Researcher: Which surface does this 78-residue minibinder cover on its target, an HTH luxR-type domain-containing protein from Pontibacter?

The target sequence is MSLKQLFDRYYTRLVHFSAQITGSTQAAEDVVQEAFIKYWNQQSDVTPHPLAVKSYLYTAVKHASLNFVRHQKVKAGYAVDFDDTAVEDSLESAIIHAEVLAELHRALSTLPAVCQQVSRMCYLNGMKNQEVAQELGISVNSVKTHKQRALQLLRLQLRPELFALVVFLN

The starting binder is STRALVERLERAISRVRRRPRSGESGRYIKIFLRKSERFIPEVRRRARRGDDDDDDDNGFSPADRLEMLIEILEHDFA

Backbone model:
């Protein structure tokens, strides 16, 4: 997916997301623009799955927005312990989260059809159980049952460290 | 009980943290440990409100999530 396609698809959503954290649309636009530049400069020749890119961008924007708020507290004279290690750990977490989503996407193709649909909606698209139930025309309890079955099956297919991080995706 | 599960989770986290690991797997485990530790205050807060048995928006109670984390730490990362 090109930078233009990513920008067209996610820019406005990421700005609204960041503005809720920063309290400033101008700051949010700066944060989001920097996140796109950073993503593009770190991109390898291997194109990642689009949903992994989505997750990376949201994570990067979240962390940059929180850093902006921390920096504003320092300017206002608050005592803030800035931890460069925490900032780097947050970026590493975003990259690893995108890697986990890519592996999850591959593993989901092996699940039974309904479990696969439910899992894609919940874990890849971030849909809540109620939204999935409405979309598929099934009960919320059926959604929960399919999610639990999907997790059982995914545990058998993913490396333990990858499966562990799937527990925290939703 | 939730208190017993939290104490068991804390012990499992400590045990896994003491074993050094490197490479891609070590990076993933480090992040998993951090996320597991951050979950503990949330579980304790829910227990004080008396809703620690309620399912979250995704169909898992705090006890369900504790048991999943504990099993991973005790059996998959041992």
């Amino acid at each position: 997916m090109s930078l233009k396609q990513l920008f067209d698809r996610y820019y406005t959503r990421l700005v609204h997301f960041s503005a809720q954290i920063t309290g400033s649309t101008q700051a949010a636009e700066d944060v989001v623009q920097e996140a796109f530049i950073k993503y593009w400069n770190q991109q390898s020749d291997v194109t990642p799955h689009p949903l992994a890119v989505k997750s990376y961008l949201y994570t990067a924007v979240k962390h940059a927005s929180l850093n902006f708020v921390r920096h504003q507290k320092v300017k206002a004279g608050y005592a803030v312990d800035f931890d460069d290690t925490a900032v780097e750990d947050s970026l590493e977490s975003a990259i690893i989260h995108a890697e986990v989503l890519a592996e999850l996407h591959r593993a989901l193709s092996t699940l039974p059809a309904v479990c696969q649909q439910v899992s894609r909606m919940c874990y890849l698209n971030g849909m809540k159980n109620q939204e999935v139930a409405q979309e598929l025309g099934i009960s919320v309890n059926s959604v929960k049952t399919h999610k639990q079955r999907a997790l059982q099956l995914l545990r058998l297919q993913l490396r333990p460290e990858l499966f562990a991080l799937v527990v925290f995706l939703n | 009980s939730t208190r017993a599960l939290v104490e068991r989770l804390e012990r499992a986290i400590s045990r896994v943290r003491r074993r050094p690991r490197s490479g891609e797997s070590g990076r993933y485990i480090k992040i998993f440990l951090r996320k597991s530790e951050r979950f503990i205050p949330e579980v304790r807060r829910r227990a004080r409100r008396g809703d620690d048995d309620d399912d979250d928006d995704n169909g898992f109670s705090p006890a369900d999530r504790l048991e999943m984390l504990i099993e991973i730490l005790e059996h998959d990362f041992a």

Modeller: It covers a mostly helical surface, where target residues I96, F163, A164, L165, V167 and F168 form a hydrophobic patch bordered by charges such as E99, R155 and E161. The binder meets it with helices 2 and 3 and the loop between them. All structures and binding effects here are computed predictions, not measurements.

Researcher: Does F to A at binder position 32 weaken or strengthen the grip?

Modeller: Neither, the predicted grip is essentially unchanged. On helix 2, F32 rests against target A164 and F168, whereas alanine touches L165. Binder F39 now reaches target F168, which may compensate for the missing ring. The starting design remains the parent sequence, from which variants are made until one improves on it.

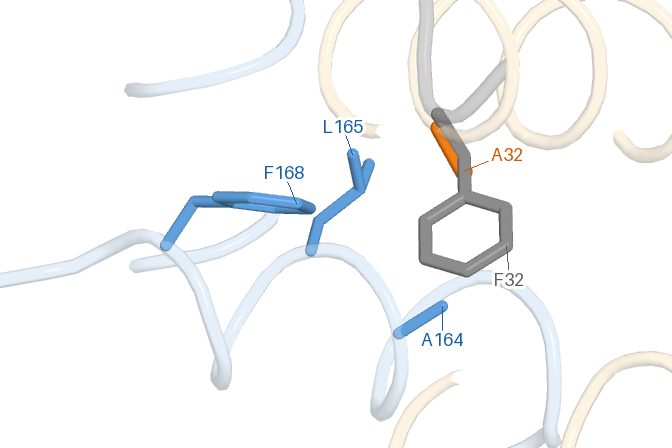
F to A at position 32, with the old side chain gray, the new one orange, and target A164, L165 and F168 blue. In every panel, a dashed line is a polar contact in that particular model; the text counts only contacts that most of the models share.

Researcher: Is Y to F at position 28 enhancing, neutral or detrimental for affinity?

Modeller: Detrimental, by prediction. Y28, on helix 2, lies against target I96, E161, L162 and L165 and hydrogen-bonds to E99. Phenylalanine lacks the hydroxyl for that bond, a plausible cause, but this variant cannot be placed reliably on the target, so its contacts are unknown.

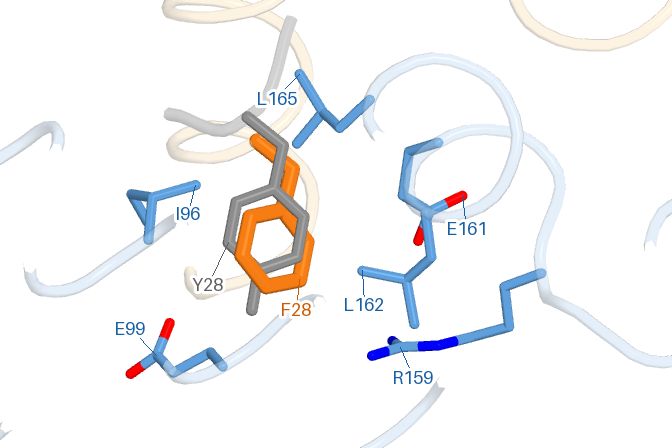
Y to F at position 28, with target I96, E99, E161, L162 and L165.

Researcher: Does Y to V at position 28 improve affinity?

Modeller: No, predicted affinity drops. Valine still touches target I96 and E161 but loses L162, L165 and the bond to E99, and the binder shifts. Both replacements suggest that this site prefers a ring carrying a hydroxyl, so Y28 stays.

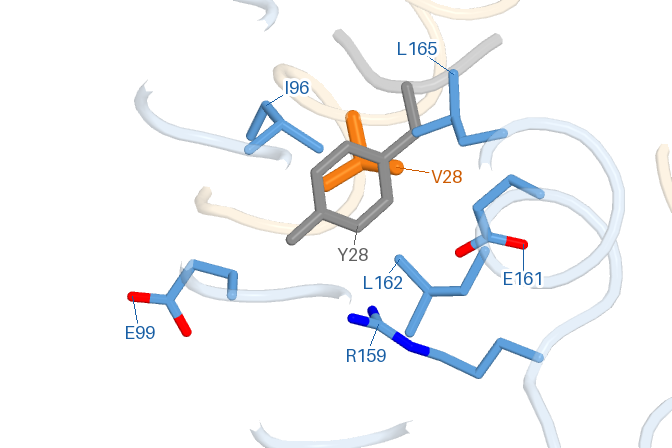
Y to V at position 28, with target I96, E99, E161, L162 and L165.

Researcher: Is binding lower or higher after M to R at position 68?

Modeller: Neither, modelled binding is about the same. Both side chains reach from helix 3 to target V167, arginine's long carbon stem presumably standing in for methionine. The parent sequence keeps M68.

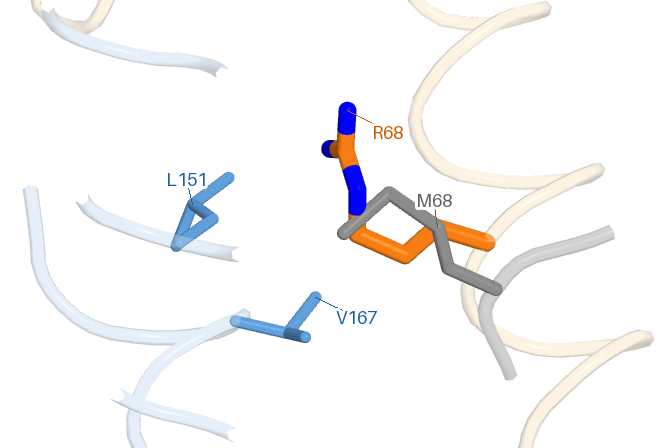
M to R at position 68, with target L151 and V167.

Researcher: Does I to L at position 72 weaken the interaction?

Modeller: No, the predicted interaction tightens greatly, and this becomes the parent sequence. Either residue on helix 3 contacts target F163 and A164, but leucine branches farther from the backbone and may fit them better. Elsewhere, binder F39 gains target F168, and binder D56 engages target K128 and N129 while binder N58 loses hydrogen bonds.

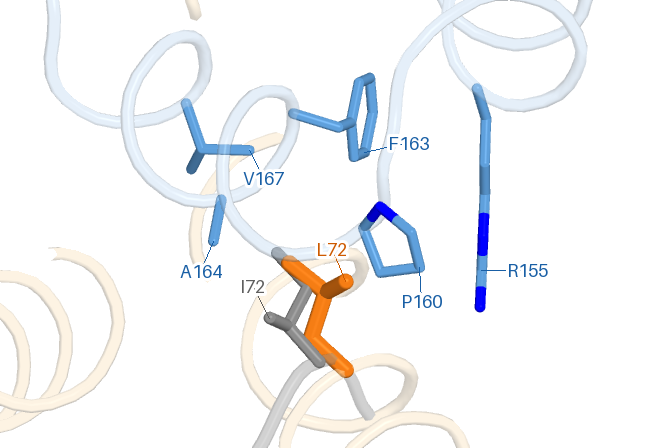
I to L at position 72, with target P160, F163, A164 and V167.

Researcher: Does F to Y at position 60 loosen or strengthen the grip?

Modeller: It loosens the predicted grip, so F60 stays. This loop residue nestles against target Y123, L151 and V167, whereas tyrosine only grazes Q148 and L151. Binder D56 also loses its bonds to the target backbone. The added hydroxyl probably suits this hydrophobic site poorly.

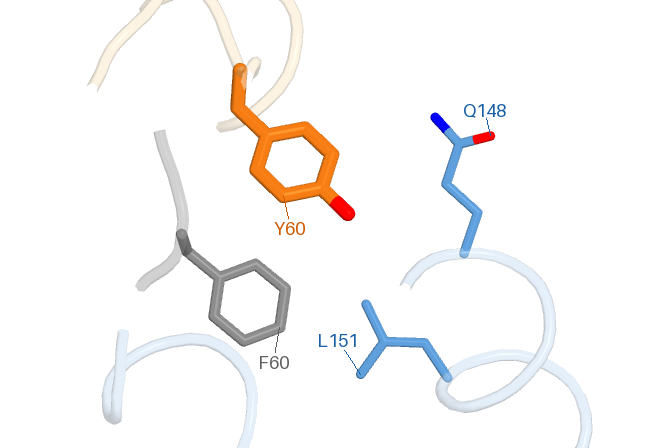
F to Y at position 60, the old binder overlaid on the new pose, with target Q148 and L151.

Researcher: How would you classify K to R at position 35: enhancing, neutral or detrimental?

Modeller: Detrimental to computed affinity, so it is set aside. Both residues are positive and reach from helix 2 to target F168, so the local contacts do not explain the drop. Farther away, binder D56 loses its bonds to the backbone of target N129 and Q130.

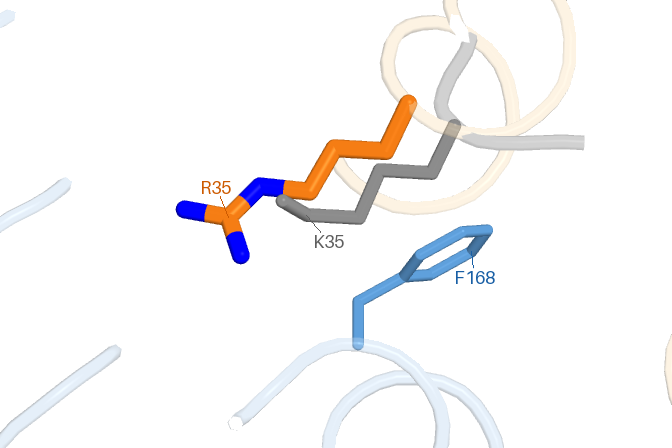
K to R at position 35, with target F168.

Researcher: Does affinity improve with D to L at position 54?

Modeller: No, it is predicted to fall, and D54 stays. This loop aspartate only brushes target K144, and leucine finds no lasting partner. Binder F39 and D56 lose target contacts too. Perhaps a hydrophobic side chain here alters how the acidic loop sits beside the target's lysines.

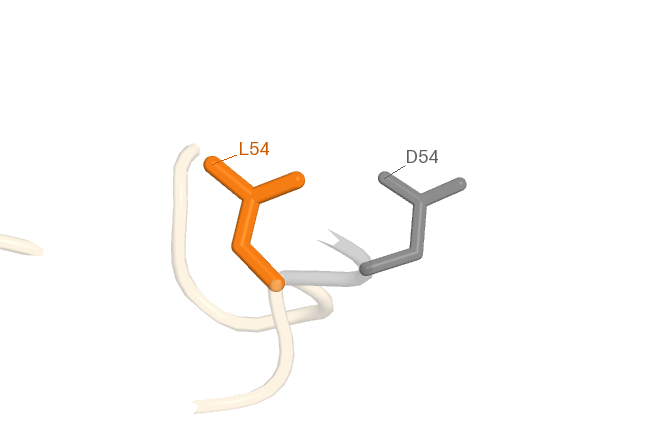
D to L at position 54, the old binder overlaid on the new pose, with no target residue near enough to draw.

Researcher: Is binding higher or lower with K to F at position 35?

Modeller: Much lower, in the prediction. Lysine's contact with target F168 gives way to phenylalanine's with L165 and L169. The binder shifts, and its Y28 loses the bond to target E99. Arginine and phenylalanine both have broad, flat ends, so slimmer lysine may fit better, and it stays.

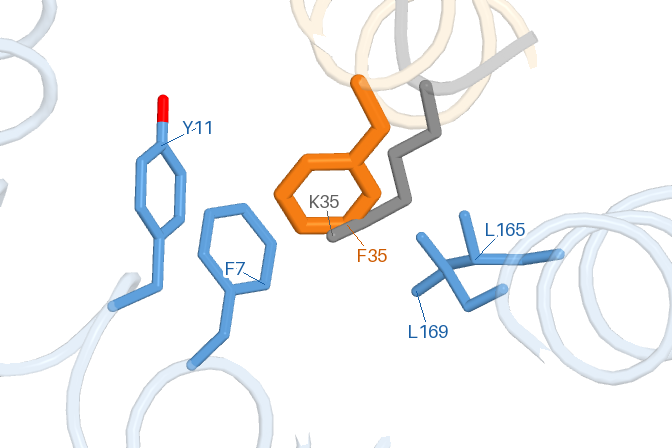
K to F at position 35, the old binder overlaid on the new pose, with target F7, Y11, L165 and L169.

Researcher: Is the interaction weakened by L to V at position 69?

Modeller: No, the modelled interaction tightens, and V69 joins L72 in the parent sequence. This helix 3 position keeps its contact with target F168, and the smaller side chain may give that ring more room. The loop also adjusts: binder D54 gains a backbone hydrogen bond to target N129 as binder D56 loses its bond there.

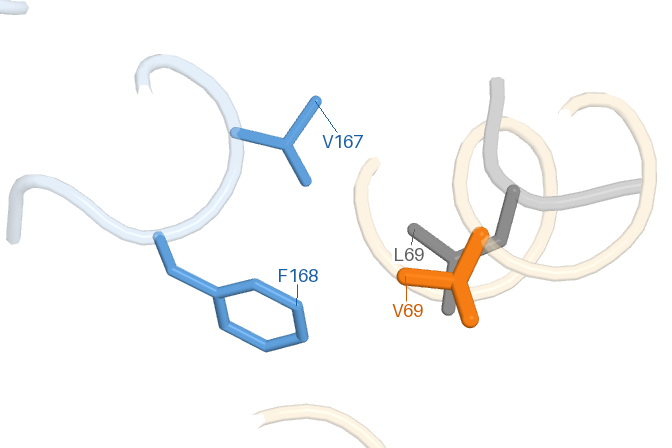
L to V at position 69, with target V167 and F168.

Researcher: Does D to E at position 76 strengthen or weaken the grip?

Modeller: Neither, the computed grip holds steady. Both acids on helix 3 form a salt bridge with target R155 and touch P160, so the extra length seems to add nothing. D76 stays.

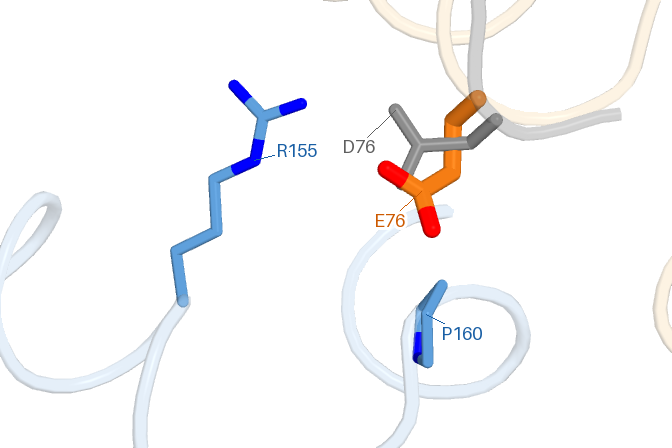
D to E at position 76, with target R155 and P160.

Researcher: Is the effect of I to Q at position 31 enhancing, neutral or detrimental?

Modeller: Enhancing for predicted affinity, so Q31 enters the parent sequence. On helix 2, glutamine preserves isoleucine's contacts with target I96 and L165 and adds a hydrogen bond to S93. A carbon stem with a polar tip appears to suit this edge of the patch. Binder R27 also gains a salt bridge with target E99.

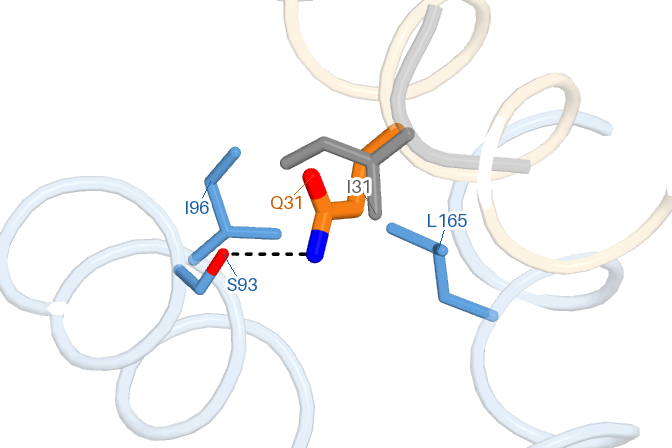
I to Q at position 31, with target S93, I96 and L165.

Researcher: Does D to V at position 56 raise affinity?

Modeller: No, expected affinity is steady, and D56 stays. In the current parent sequence, this loop aspartate only skims target K128 and Q130, and valine barely reaches N129. There seems to be little to lose or gain.

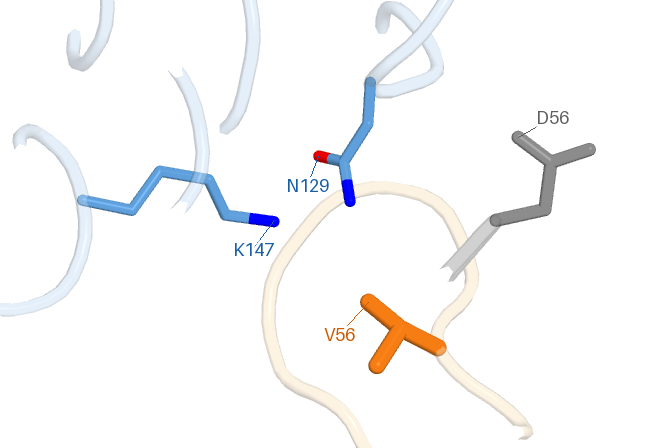
D to V at position 56, the old binder overlaid on the new pose, with target N129 and K147.

Researcher: Is binding lower or higher after E to D at position 71?

Modeller: Essentially the same, as modelled. E71, on helix 3, has no stable target partner in this parent sequence, while aspartate forms a salt bridge with target R155. The cost of drawing those charges out of water may offset their attraction. E71 stays.

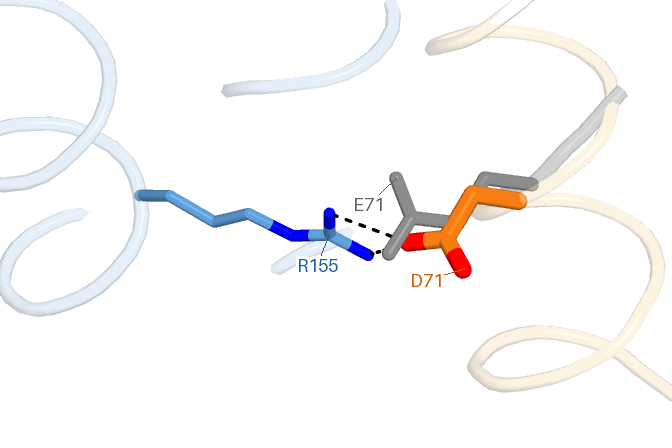
E to D at position 71, with target R155.

Researcher: Does N to M at position 58 weaken the interaction?

Modeller: No, the predicted interaction is essentially unaffected. Methionine keeps this loop position against target G126 and K128 but gives up asparagine's hydrogen bond to the G126 backbone, which suggests the bond contributes little. The replacement is not carried forward.

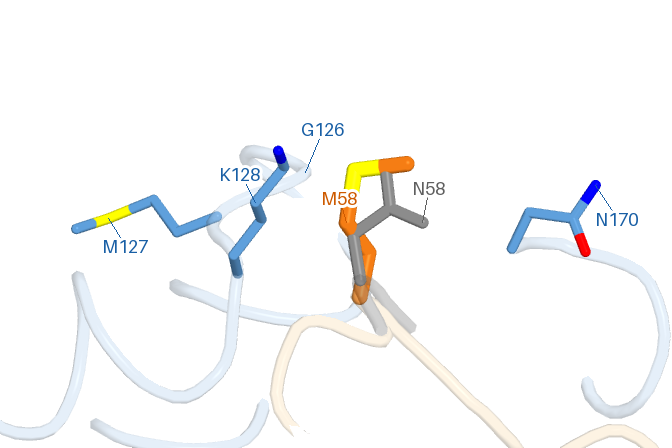
N to M at position 58, with target G126, M127 and K128.

Researcher: Does S to L at position 36 weaken or strengthen the grip?

Modeller: It sharply weakens the predicted grip, so S36 stays. Serine on helix 2 hardly reaches target F168, and leucine presses against it. Yet binder F60 loses target Y123 and V167, and binder R65 loses its bond to the V167 backbone. The added bulk may wedge those contacts apart.

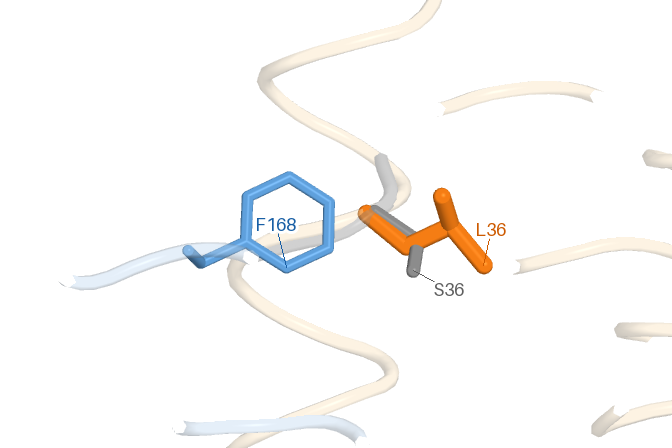
S to L at position 36, with target F168.

Researcher: Does N to T at position 58 improve affinity?

Modeller: No, computed affinity is about level, and N58 stays. Threonine touches target M127 as well as G126 and K128, but lacks the backbone bond. As with methionine, this position appears tolerant.

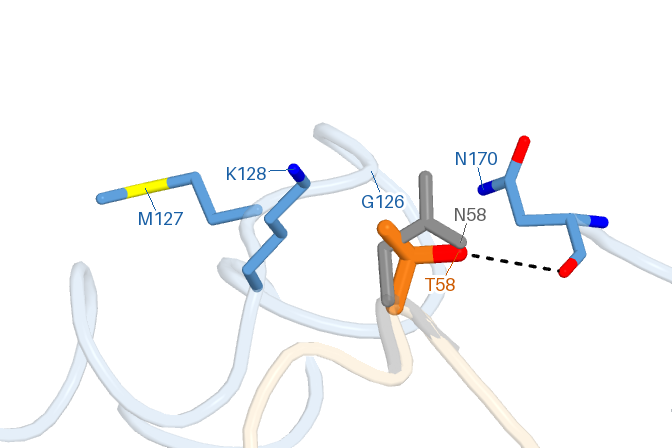
N to T at position 58, with target G126, M127 and K128.

Researcher: Which design comes out best overall?

Modeller: The one combining I to L at position 72, L to V at position 69 and I to Q at position 31. It is predicted to bind far better than the starting design, with a confidently modelled interface.

Its sequence is STRALVERLERAISRVRRRPRSGESGRYIKQFLRKSERFIPEVRRRARRGDDDDDDDNGFSPADRLEMVIELLEHDFA

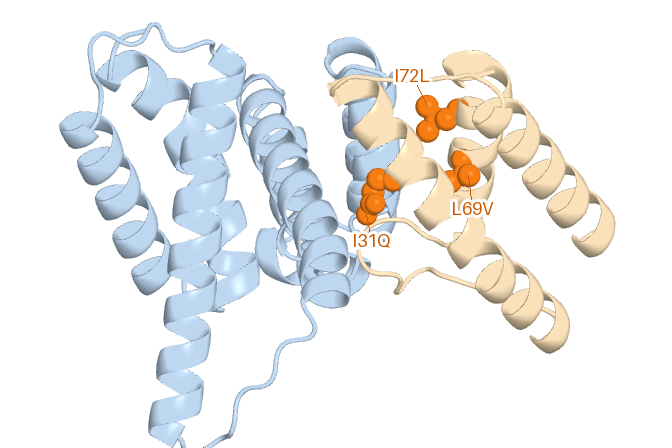
The whole final complex, with the target pale blue, the binder pale orange, and binder Q31, V69 and L72 as orange spheres.

Researcher: What does this target want from a binder?

Modeller: The predictions favor closely fitted hydrophobic side chains: leucine at binder position 72 against target F163 and A164, valine at 69 against F168, and phenylalanine at 60 against Y123, L151 and V167. At the patch's edge they favor side chains that both pack and hydrogen-bond, with tyrosine at 28 reaching target E99 and glutamine at 31 reaching S93. Either acid at 76 can pair with target R155, and binder positions 32, 56, 58, 68 and 71 tolerate the replacements tried.

They argue against losing the tyrosine at 28, adding a hydroxyl at 60 or putting leucine at 54. Near target F168, they favor keeping a small serine at 36 over leucine, and a slender lysine at 35 over arginine or phenylalanine.